# Reviewing a nanobody interface with a Dyadobacter DUF4488 protein

A loop tyrosine is the most distinctive residue of this site on the DUF4488 domain-containing protein from Dyadobacter, with side chains from both the framework and CDR3 of the starting nanobody gathered around it. All structures and outcomes here come from computational prediction and assessment of the binding interface, and none is measured.

Target sequence: MKAVILLTICCLMLACTHEEPRSEWKTFDFDIFTLQAPSKWKEFSAQGYDSVVGGVTDGKDTLYYDYGMYSYRFTSETSQTHIITETNRDGYPTKMVKPKKPGQGVIGIYYNLGNSLRLTLYGRSRDENIFVQMIESIKIK

Starting nanobody (VHH) sequence: QLQLVESGGGLVQAGGSMRLSCAASRNIIDFFMGWHRQAPGKQRELVAKIFGTEIYYADSVKGRFTISRDNTKNTVYLQMNSLKVEDTAVYYCAAREFLSVYDYWGQGTQVTVSS

This is the structural model for those sequences.
Amino acid sequence: MKAVILLTICCLMLACTHEEPRSEWKTFDFDIFTLQAPSKWKEFSAQGYDSVVGGVTDGKDTLYYDYGMYSYRFTSETSQTHIITETNRDGYPTKMVKPKKPGQGVIGIYYNLGNSLRLTLYGRSRDENIFVQMIESIKIK
Amino acid sequence: QLQLVESGGGLVQAGGSMRLSCAASRNIIDFFMGWHRQAPGKQRELVAKIFGTEIYYADSVKGRFTISRDNTKNTVYLQMNSLKVEDTAVYYCAAREFLSVYDYWGQGTQVTVSS
């Protein structure tokens, strides 16, 4: 009984202290910006009629980007449904949106690049932590 | 998958008004919806775009044109006021689903503004 309890406590303590295996990440280059994502994710790009569009995907989740003069600025997301963070990153004004309930809205970031240019990244997923990590890795060239 | 059909074009005198409609084959609430135009010998240009509460107008039409949508009818409108001869073009409805990269185009409707 005591030895079984000790082994159980030791296994639980090891499980409690065990770090999640880290996914191997790599840098994806989309011309005007870079981001990091897990190495299993694949990039794609497309030519939209008024913007450059593309993203990264693992087949289940997709983080899209839209680069142009008319990219979405998250005007439909409100403080009732989303956590909204406005700050500067890489010298550009940004607006980040994250739904208060995971998976119940868009998660993304809008960059005001100046000269009427915009960069917006967005997706939807219940696994929002990976999207936050990808967004935090963005570097504007 | 998504079909767009424009209507409401035709001949109008300068200074007049015209309303274009774009009927979609399914629900458009999650689509970026827009109007483009192509005048003879010109490249196609964006005229107006709507998604959620966000609206864009080209400088050449600001104050004269209004884009709107009726999601219950799956329809987007372009109200064109104070029309000029320079507004003469084929007008196209365009759409892209939010969280997608695939574009859809209508066949176009001719608008001719006579002096």
């Amino acid at each position: 009984m005591k030895a079984v309890i000790l082994l159980t406590i030791c296994c639980l303590m090891l499980a409690c202290t065990h770090e999640e295996p880290r996914s191997e990440w790599k840098t994806f280059d989309f011309d005007i910006f870079t981001l990091q994502a897990p190495s299993k994710w694949k990039e794609f790009s497309a030519q939209g009629y008024d913007s450059v569009v593309g993203g990264v995907t693992d087949g289940k989740d997709t983080l899209y980007y839209d680069y142009g003069m008319y990219s979405y600025r998250f005007t439909s997301e409100t403080s009732q449904t989303h956590i909204i963070t406005e700050t500067n990153r890489d010298g550009y004004p940004t607006k980040m949106v994250k739904p208060k309930k995971p998976g119940q809205g868009v998660i993304g970031i809008y960059y005001n690049l100046g000269n009427s240019l915009r960069l917006t990244l967005y997706g939807r997923s219940r696994d929002e932590n990976i999207f936050v990590q990808m967004i935090e890795s963005i570097k504007i060239k | 998958q998504l079909q767009l059909v424009e209507s409401g074009g035709g001949l109008v005198q300068a200074g007049g008004s015209m309303r274009l409609s774009c009927a979609a084959s399914r629900n458009i609430i999650d689509f970026f919806m827009g109007w483009h135009r192509q005048a003879p010998g010109k490249q196609r240009e964006l005229v107006a775009k709507i998604f959620g509460t966000e609206i864009y107008y080209a400088d050449s039409v600001k104050g004269r044109f209004t884009i709107s949508r009726d999601n219950t009818k799956n329809t987007v409108y372009l109200q064109m006021n104070s029309l000029k001869v320079e507004d003469t073009a084929v007008y196209y409805c365009a759409a892209r689903e939010f969280l997608s990269v695939y574009d859809y185009w209508g066949q176009g409707t001719q608008v001719t503004v006579s002096s």

Residues are numbered sequentially along each chain, without an antibody numbering scheme. The loop tyrosine is the target's Tyr49, and binder residues His36, Ala94, Asp103 and Trp105 lie against it. Its neighbour, target Asp50, forms a salt bridge with binder Lys49. The binder's CDR2 follows the target loop from Tyr70 to Ser76, while CDR3 covers strands that carry target Tyr64, Asp66 and Tyr122.

Each step makes one or two replacements in the running best, which is initially the starting design.

## Step 1: Glu54Asn

Glu54Asn yields a binder that is predicted to grip the target less firmly than the running best. Glu54, in the binder's CDR2, forms salt bridges with target Arg73 and Arg118, hydrogen-bonds to the Arg73 backbone and rests against Tyr72, Arg73 and Thr75. The asparagine cannot be placed reliably, so its contacts are unknown. It is shorter and neutral, which probably makes it a poorer partner for the arginines. Glu54 stays.

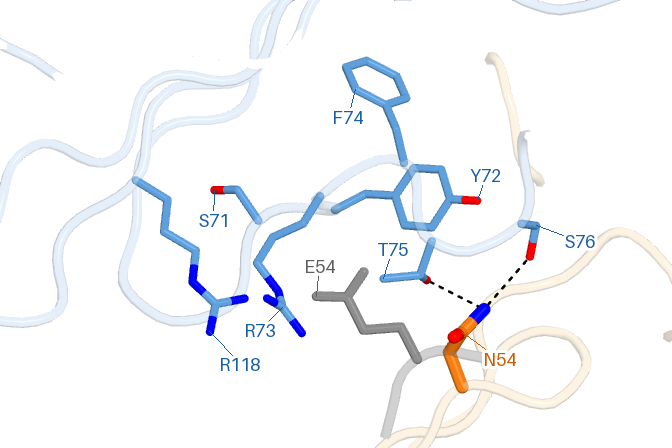
Glu54Asn near target Tyr72, Arg73, Thr75 and Arg118, with the old side chain in gray, the new one in orange and target residues in blue. The close-ups each come from a single predicted structure, whose polar contacts are dashed; only those that persist from model to model count as bonds in the text.

## Step 2: Phe31Tyr

The Phe31Tyr variant is expected to show binding on par with the running best. Binder position 31 lies in CDR1, and neither ring keeps up a contact with the target. The added hydroxyl apparently has no partner across the interface, and Phe31 is retained.

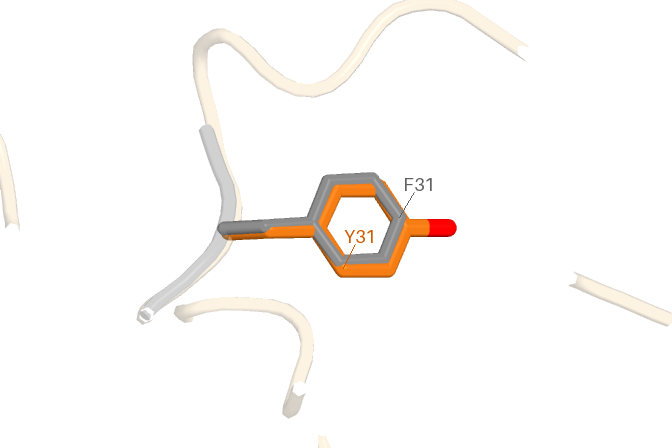
Phe31Tyr, with no target residue near enough to be drawn.

## Step 3: Arg96Ile and Asp103Ser

Following Arg96Ile and Asp103Ser, predicted affinity decreases relative to the running best. Both positions are in the binder's CDR3. Arg96 forms a salt bridge with target Asp66, whereas isoleucine leans on target Tyr49. Asp103 lies against that tyrosine and hydrogen-bonds to its backbone, whereas serine makes no lasting contact.

Elsewhere, binder Leu99 gains contact with target Arg124, and binder Thr53 loses backbone-mediated hydrogen bonds with target Thr75 and Ser76. The new packing seems not to repay the lost polar contacts, though the cost cannot be divided between the replacements. Neither is kept.

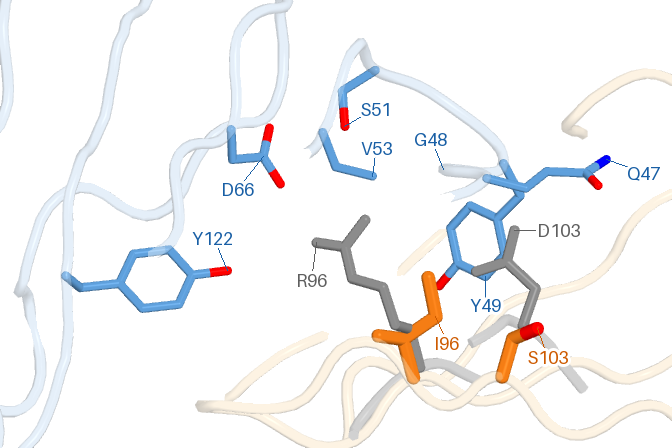
Arg96Ile and Asp103Ser among target residues that include Tyr49, Asp66 and Tyr122.

## Step 4: Phe51Tyr

The Phe51Tyr variant brings no real gain or loss in predicted binding against the running best. At this CDR2 position, either binder ring rests on target Tyr72. The hydroxyl adds no hydrogen bond to the target, which may be why the two behave alike. Phe51 remains in the running best.

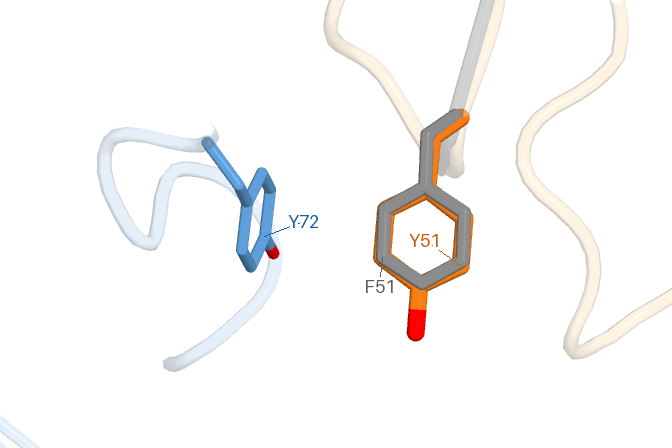
Phe51Tyr beside target Tyr72.

## Step 5: Ala95Gln and Arg96Lys

Ala95Gln with Arg96Lys makes computed binding much weaker than that of the running best. In the binder's CDR3, Ala95 only grazes target Tyr49, and Arg96 pairs with target Asp66. The positions of both new side chains are too uncertain for contacts to be read.

Lysine keeps the charge but lacks arginine's flat, hydrogen-bonding guanidinium group, and glutamine needs more room than alanine. Either could be responsible, and both are discarded.

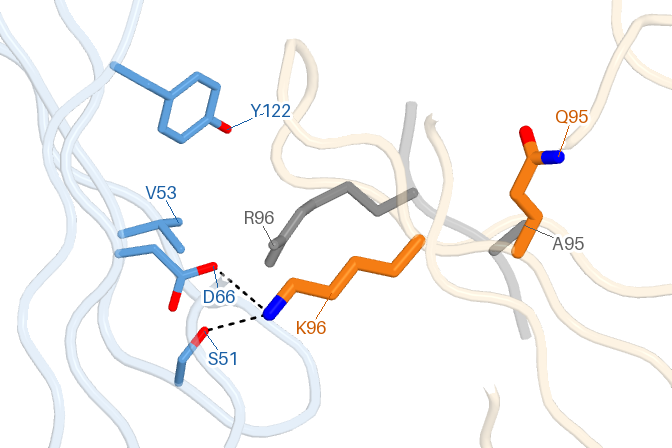
Ala95Gln and Arg96Lys with target Ser51, Val53, Asp66 and Tyr122.

## Step 6: Glu54Ser

For the Glu54Ser variant, the modelled interface binds worse than that of the running best. Serine has neither the charge nor the reach that lets binder Glu54 pair with target Arg73 and Arg118, and the prediction offers no dependable placement for it. Together with the asparagine result, this suggests that polarity alone is insufficient here. The glutamate is kept.

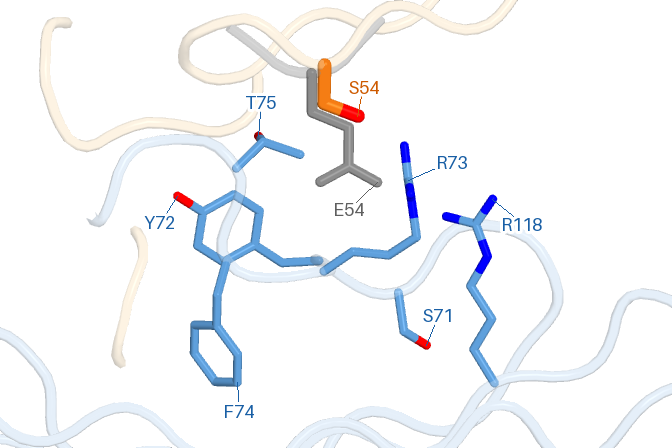
Glu54Ser beside target Ser71 to Thr75 and Arg118.

## Step 7: Glu54Asp

Glu54Asp yields a binder predicted to grip the target about as firmly as the running best. Aspartate preserves the salt bridge with target Arg73 and the packing against Tyr72 and Thr75. It gives up the bridge to Arg118, along with the packing and backbone hydrogen bond at Arg73.

Since the shorter acid holds its own where the neutral residues do not, a negative charge near target Arg73 appears to be what matters most. With no gain from the change, Glu54 stays.

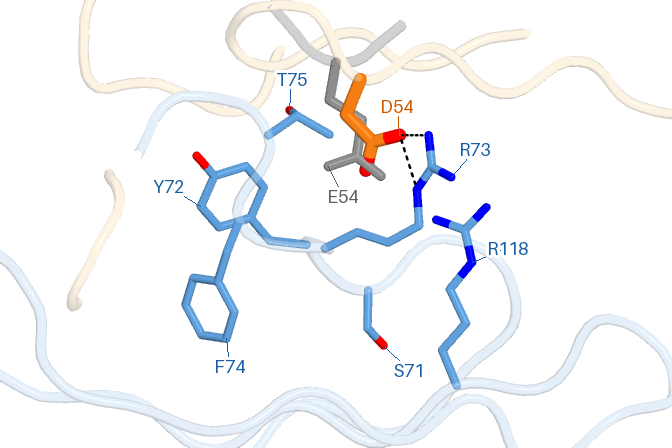
Glu54Asp with target residues including Tyr72, Arg73, Thr75 and Arg118.

## Step 8: Glu54Trp

The Glu54Trp variant is expected to show far weaker binding than the running best. It removes the binder acid that pairs with target Arg73 and Arg118, and no trustworthy arrangement emerges for the tryptophan. The penalty exceeds those of asparagine and serine, plausibly because a bulky indole adds crowding to the loss of charge. The replacement is dropped.

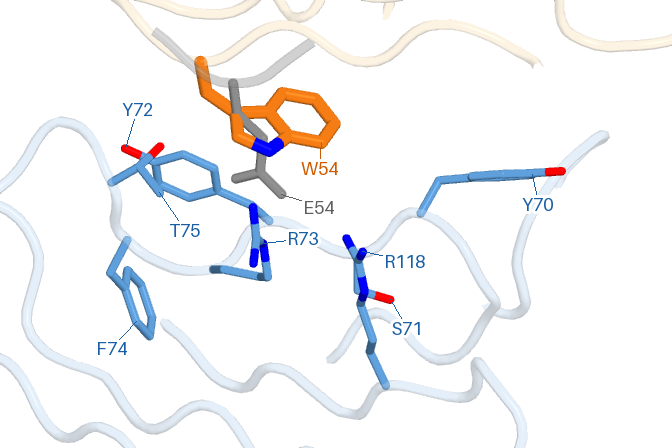
Glu54Trp beside target Tyr70 to Thr75 and Arg118.

## Step 9: Phe51Met and Tyr102Asp

Following Phe51Met and Tyr102Asp, predicted affinity increases greatly over the running best. In the binder's CDR2, Phe51 rests on target Tyr72, while the more flexible methionine lies against Tyr70 and uses its backbone to hydrogen-bond to Thr75. Binder position 102, in CDR3, has no persistent target contact as either tyrosine or aspartate.

The backbone of binder Thr53 switches its hydrogen bond from target Ser76 to Thr75, and binder Leu99 gains contact with target Arg124. Binder Glu54 loses its contact with target Tyr72 and its bond to the Arg73 backbone. These exchanges do not clearly explain so large a gain, and neither replacement can be credited alone. Both enter the new running best.

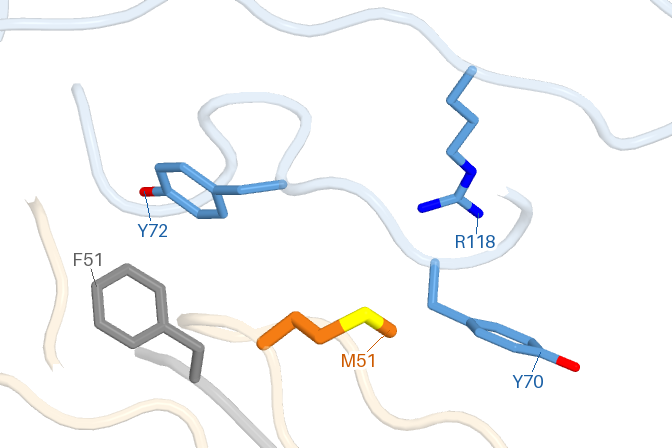
Phe51Met with target Tyr70, Tyr72 and Arg118.

## Step 10: Ala94Arg

The Ala94Arg variant is one to drop, as it is predicted to bind far worse than the running best. Ala94, at the base of the binder's CDR3, sits against target Tyr49. Arginine instead forms a salt bridge with target Asp50. Binder Asp103 loses its packing and hydrogen bond with Tyr49, while binder Arg44 comes into contact with that tyrosine.

A likely reading is that the long side chain disturbs the fit around target Tyr49, at a cost the new salt bridge cannot cover.

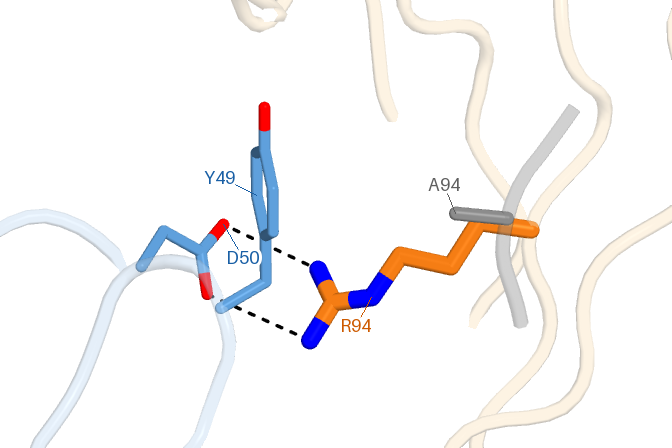
Ala94Arg beside target Tyr49 and Asp50.

## Step 11: Tyr56Thr

Tyr56Thr makes predicted binding much weaker than that of the running best. Both residues at this binder CDR2 position touch target Tyr70, but the neighbours rearrange. Binder Lys49 gains packing and a hydrogen bond with Tyr70, binder Met51 moves from Tyr70 to Tyr72, and the backbones of binder Met51 and Thr53 lose their bonds to target Thr75.

The short, branched threonine may give up the ring's contact surface without supplying a new interaction of its own. It is not carried forward.

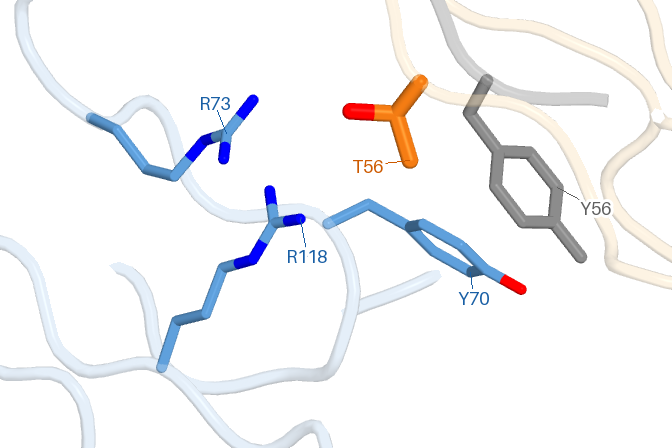
Tyr56Thr with target Tyr70, Arg73 and Arg118.

## Step 12: Arg96Tyr

For the Arg96Tyr variant, the modelled interface binds far worse than that of the running best. Binder Arg96 here hydrogen-bonds to target Ser51 as well as pairing with Asp66, whereas tyrosine merely brushes target Asp50. Other CDR3 contacts go too: binder Ala94 leaves target Tyr49, binder Val101 leaves target Phe44, and binder Asp103 loses its bond to the Tyr49 backbone. Binder Tyr56 gains a hydrogen bond to target Tyr70.

This step isolates position 96 and suggests that its charge pairing helps seat the whole loop. Arg96 stays.

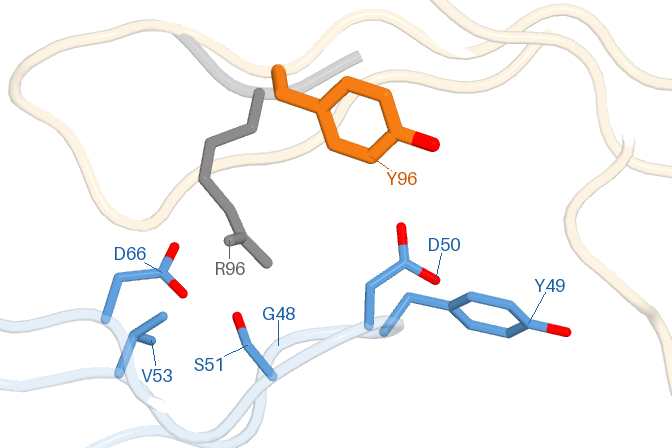
Arg96Tyr among target residues including Tyr49, Asp50, Ser51 and Asp66.

## Step 13: Tyr56Asn

Tyr56Asn yields a binder predicted to grip the target more firmly than the running best. Asparagine keeps this CDR2 position in contact with target Tyr70 and adds a hydrogen bond to target Arg118. Binder Leu46 gains contact with target Asp50, and binder Lys49 bonds to the Tyr70 backbone.

As with threonine, binder Met51 shifts to target Tyr72, and the backbone bonds from Met51 and Thr53 to target Thr75 disappear. Those shared changes cannot by themselves explain opposite outcomes, so the amide's bond to Arg118 is a likelier source of the advantage. Asn56 joins the running best.

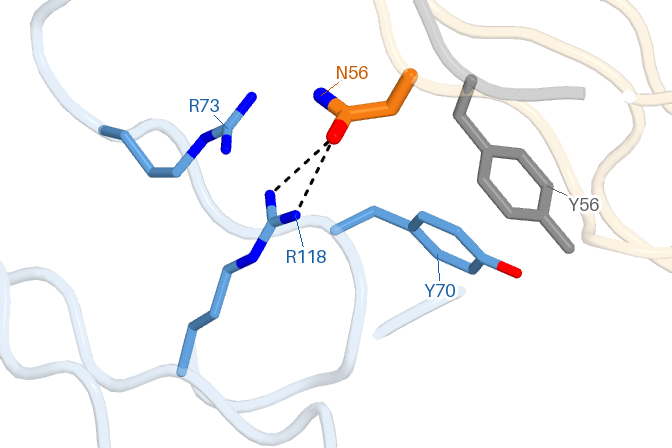
Tyr56Asn with target Tyr70, Arg73 and Arg118.

## Step 14: Met51Phe and Val101Ala

The variant with Met51Phe and Val101Ala is expected to bind about as well as the running best. Methionine and phenylalanine at binder position 51 both rest on target Tyr72. In CDR3, binder Val101 lies against target Val53 and Tyr64, while the smaller alanine scarcely reaches Tyr64.

Both replacements may be nearly neutral, or their effects may cancel, so the source of the gain in step 9 remains unsettled. Met51 and Val101 are retained.

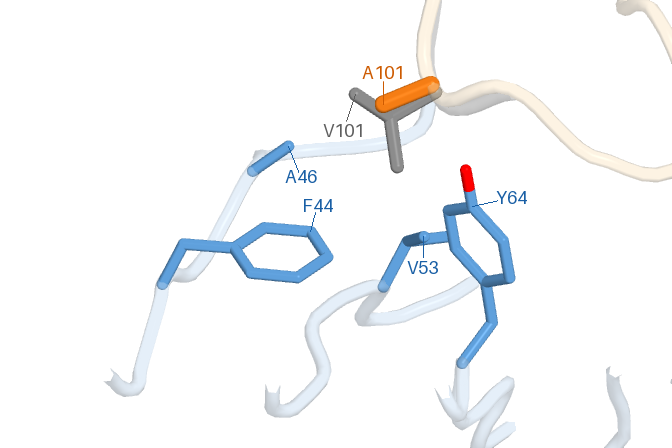
Val101Ala with target Phe44, Ala46, Val53 and Tyr64.

## Step 15: Asn56Leu and Asp103Asn

Following Asn56Leu and Asp103Asn, computed affinity decreases relative to the running best. Leucine in the binder's CDR2 still touches target Tyr70, but its side chain cannot hydrogen-bond to Arg118. Asparagine in CDR3 keeps the contact with target Tyr49 and adds a bond to the backbone of target Gln47.

Binder Lys49 and Met51 gain packing, while binder Leu46, Thr53 and Glu54 lose contacts with target Asp50, Ser76 and Tyr72, respectively. The result fits a useful role for the Arg118 bond, although position 103 may also contribute. Neither replacement is kept.

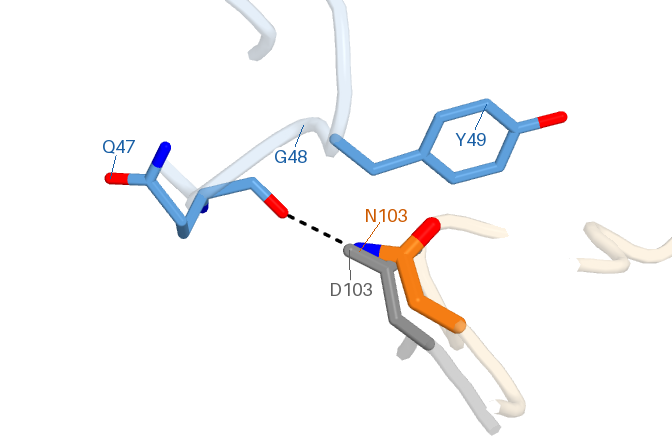
Asp103Asn beside target Gln47, Gly48 and Tyr49.

## Step 16: Asp103Tyr

The Asp103Tyr variant is a keeper, predicted to bind better than the running best. By this stage, binder Asp103 only rests against target Tyr49. Tyrosine maintains that contact and adds a hydrogen bond to target Asp50. Binder Lys49 also gains packing with target Tyr70, binder Arg96 bonds to target Tyr122, and binder Phe98 meets target Tyr72.

A ring tipped with a hydroxyl plausibly suits the adjacent tyrosine and aspartate of the target, and removing a negative charge near Asp50 may help. Tyr103 is carried forward.

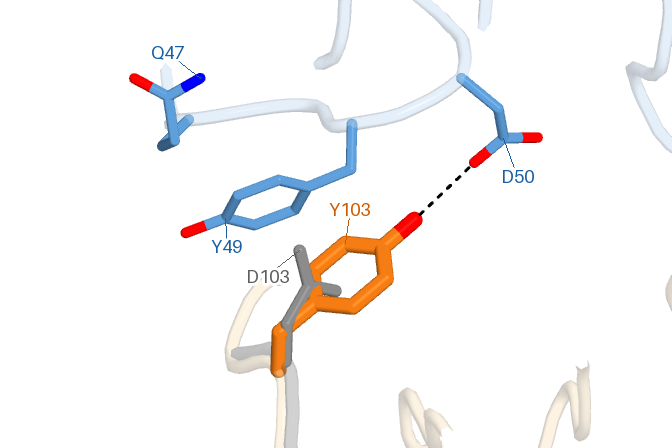
Asp103Tyr beside target Gln47, Tyr49 and Asp50.

## Step 17: Ser100Val and Tyr103Trp

Ser100Val with Tyr103Trp makes predicted binding weaker than that of the running best. Binder position 100, in CDR3, only skims target Tyr64 with either side chain. Tryptophan at 103 covers target Gly48 and Tyr49 and bonds to the Gln47 backbone, but the bond to Asp50 is lost. Binder His36 also parts from target Tyr49, and binder Leu99 loses its packing against target Tyr64.

The larger ring may fit this corner less well, though an effect of valine on the loop cannot be excluded. Both are discarded.

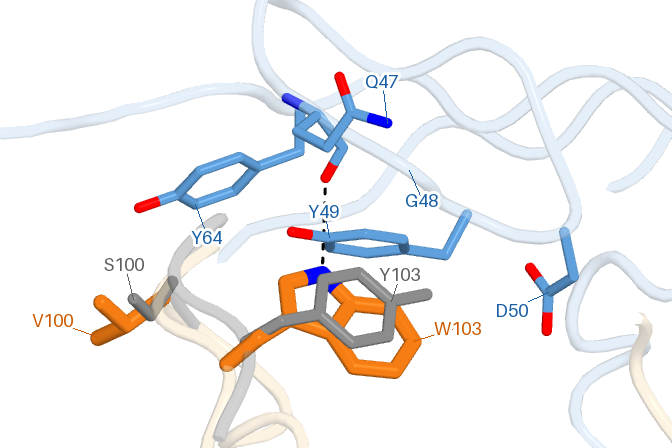
Ser100Val and Tyr103Trp with target Gln47 to Asp50 and Tyr64.

## The final design

The best design overall is the one from step 16, which carries Phe51Met, Tyr56Asn, Tyr102Asp and Asp103Tyr. It is predicted to bind far better than the starting design, and its interface is modelled with confidence.

Final sequence: QLQLVESGGGLVQAGGSMRLSCAASRNIIDFFMGWHRQAPGKQRELVAKIMGTEINYADSVKGRFTISRDNTKNTVYLQMNSLKVEDTAVYYCAAREFLSVDYYWGQGTQVTVSS

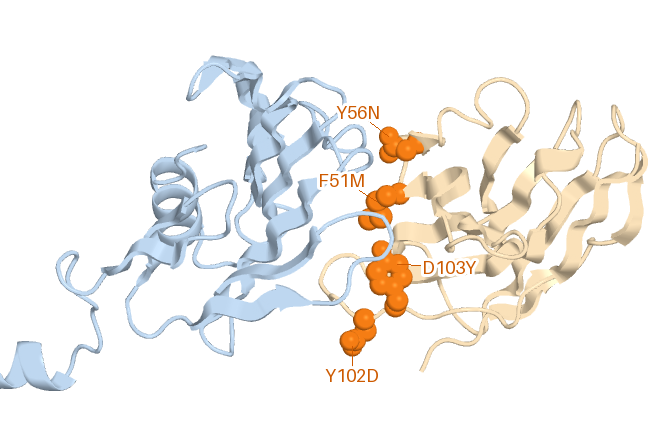
The whole final complex, with the target in pale blue, the binder in pale orange and the side chains that differ from the start as orange spheres.

## What this target wants from a binder

The predictions favor an acid at binder position 54, facing target Arg73, and an arginine at position 96, facing target Asp66. Glutamate and aspartate serve about equally at 54. At binder position 56 they favor asparagine, which touches target Tyr70 while bonding to Arg118. Around target Tyr49 they favor a small alanine at binder position 94 and a tyrosine at 103 that can reach target Asp50.

Binder Met51 and Asp102 are favored as a pair, with their separate contributions unknown. Binder Phe98 and Leu99 cover the strands around target Tyr122, binder Lys49 pairs with target Asp50, and binder His36 and Trp105 flank target Tyr49. These residues also carry the modelled interface, but alternatives to them are untested.

The predictions argue against neutral or bulky residues at binder position 54, threonine at 56, arginine at 94 and tyrosine at 96. Leucine at 56, tryptophan at 103 and isoleucine or lysine at 96 are less certain liabilities, because each appears only alongside another replacement. On this surface, the favored single replacements keep their packing against a target tyrosine while adding a hydrogen bond to a charged residue nearby.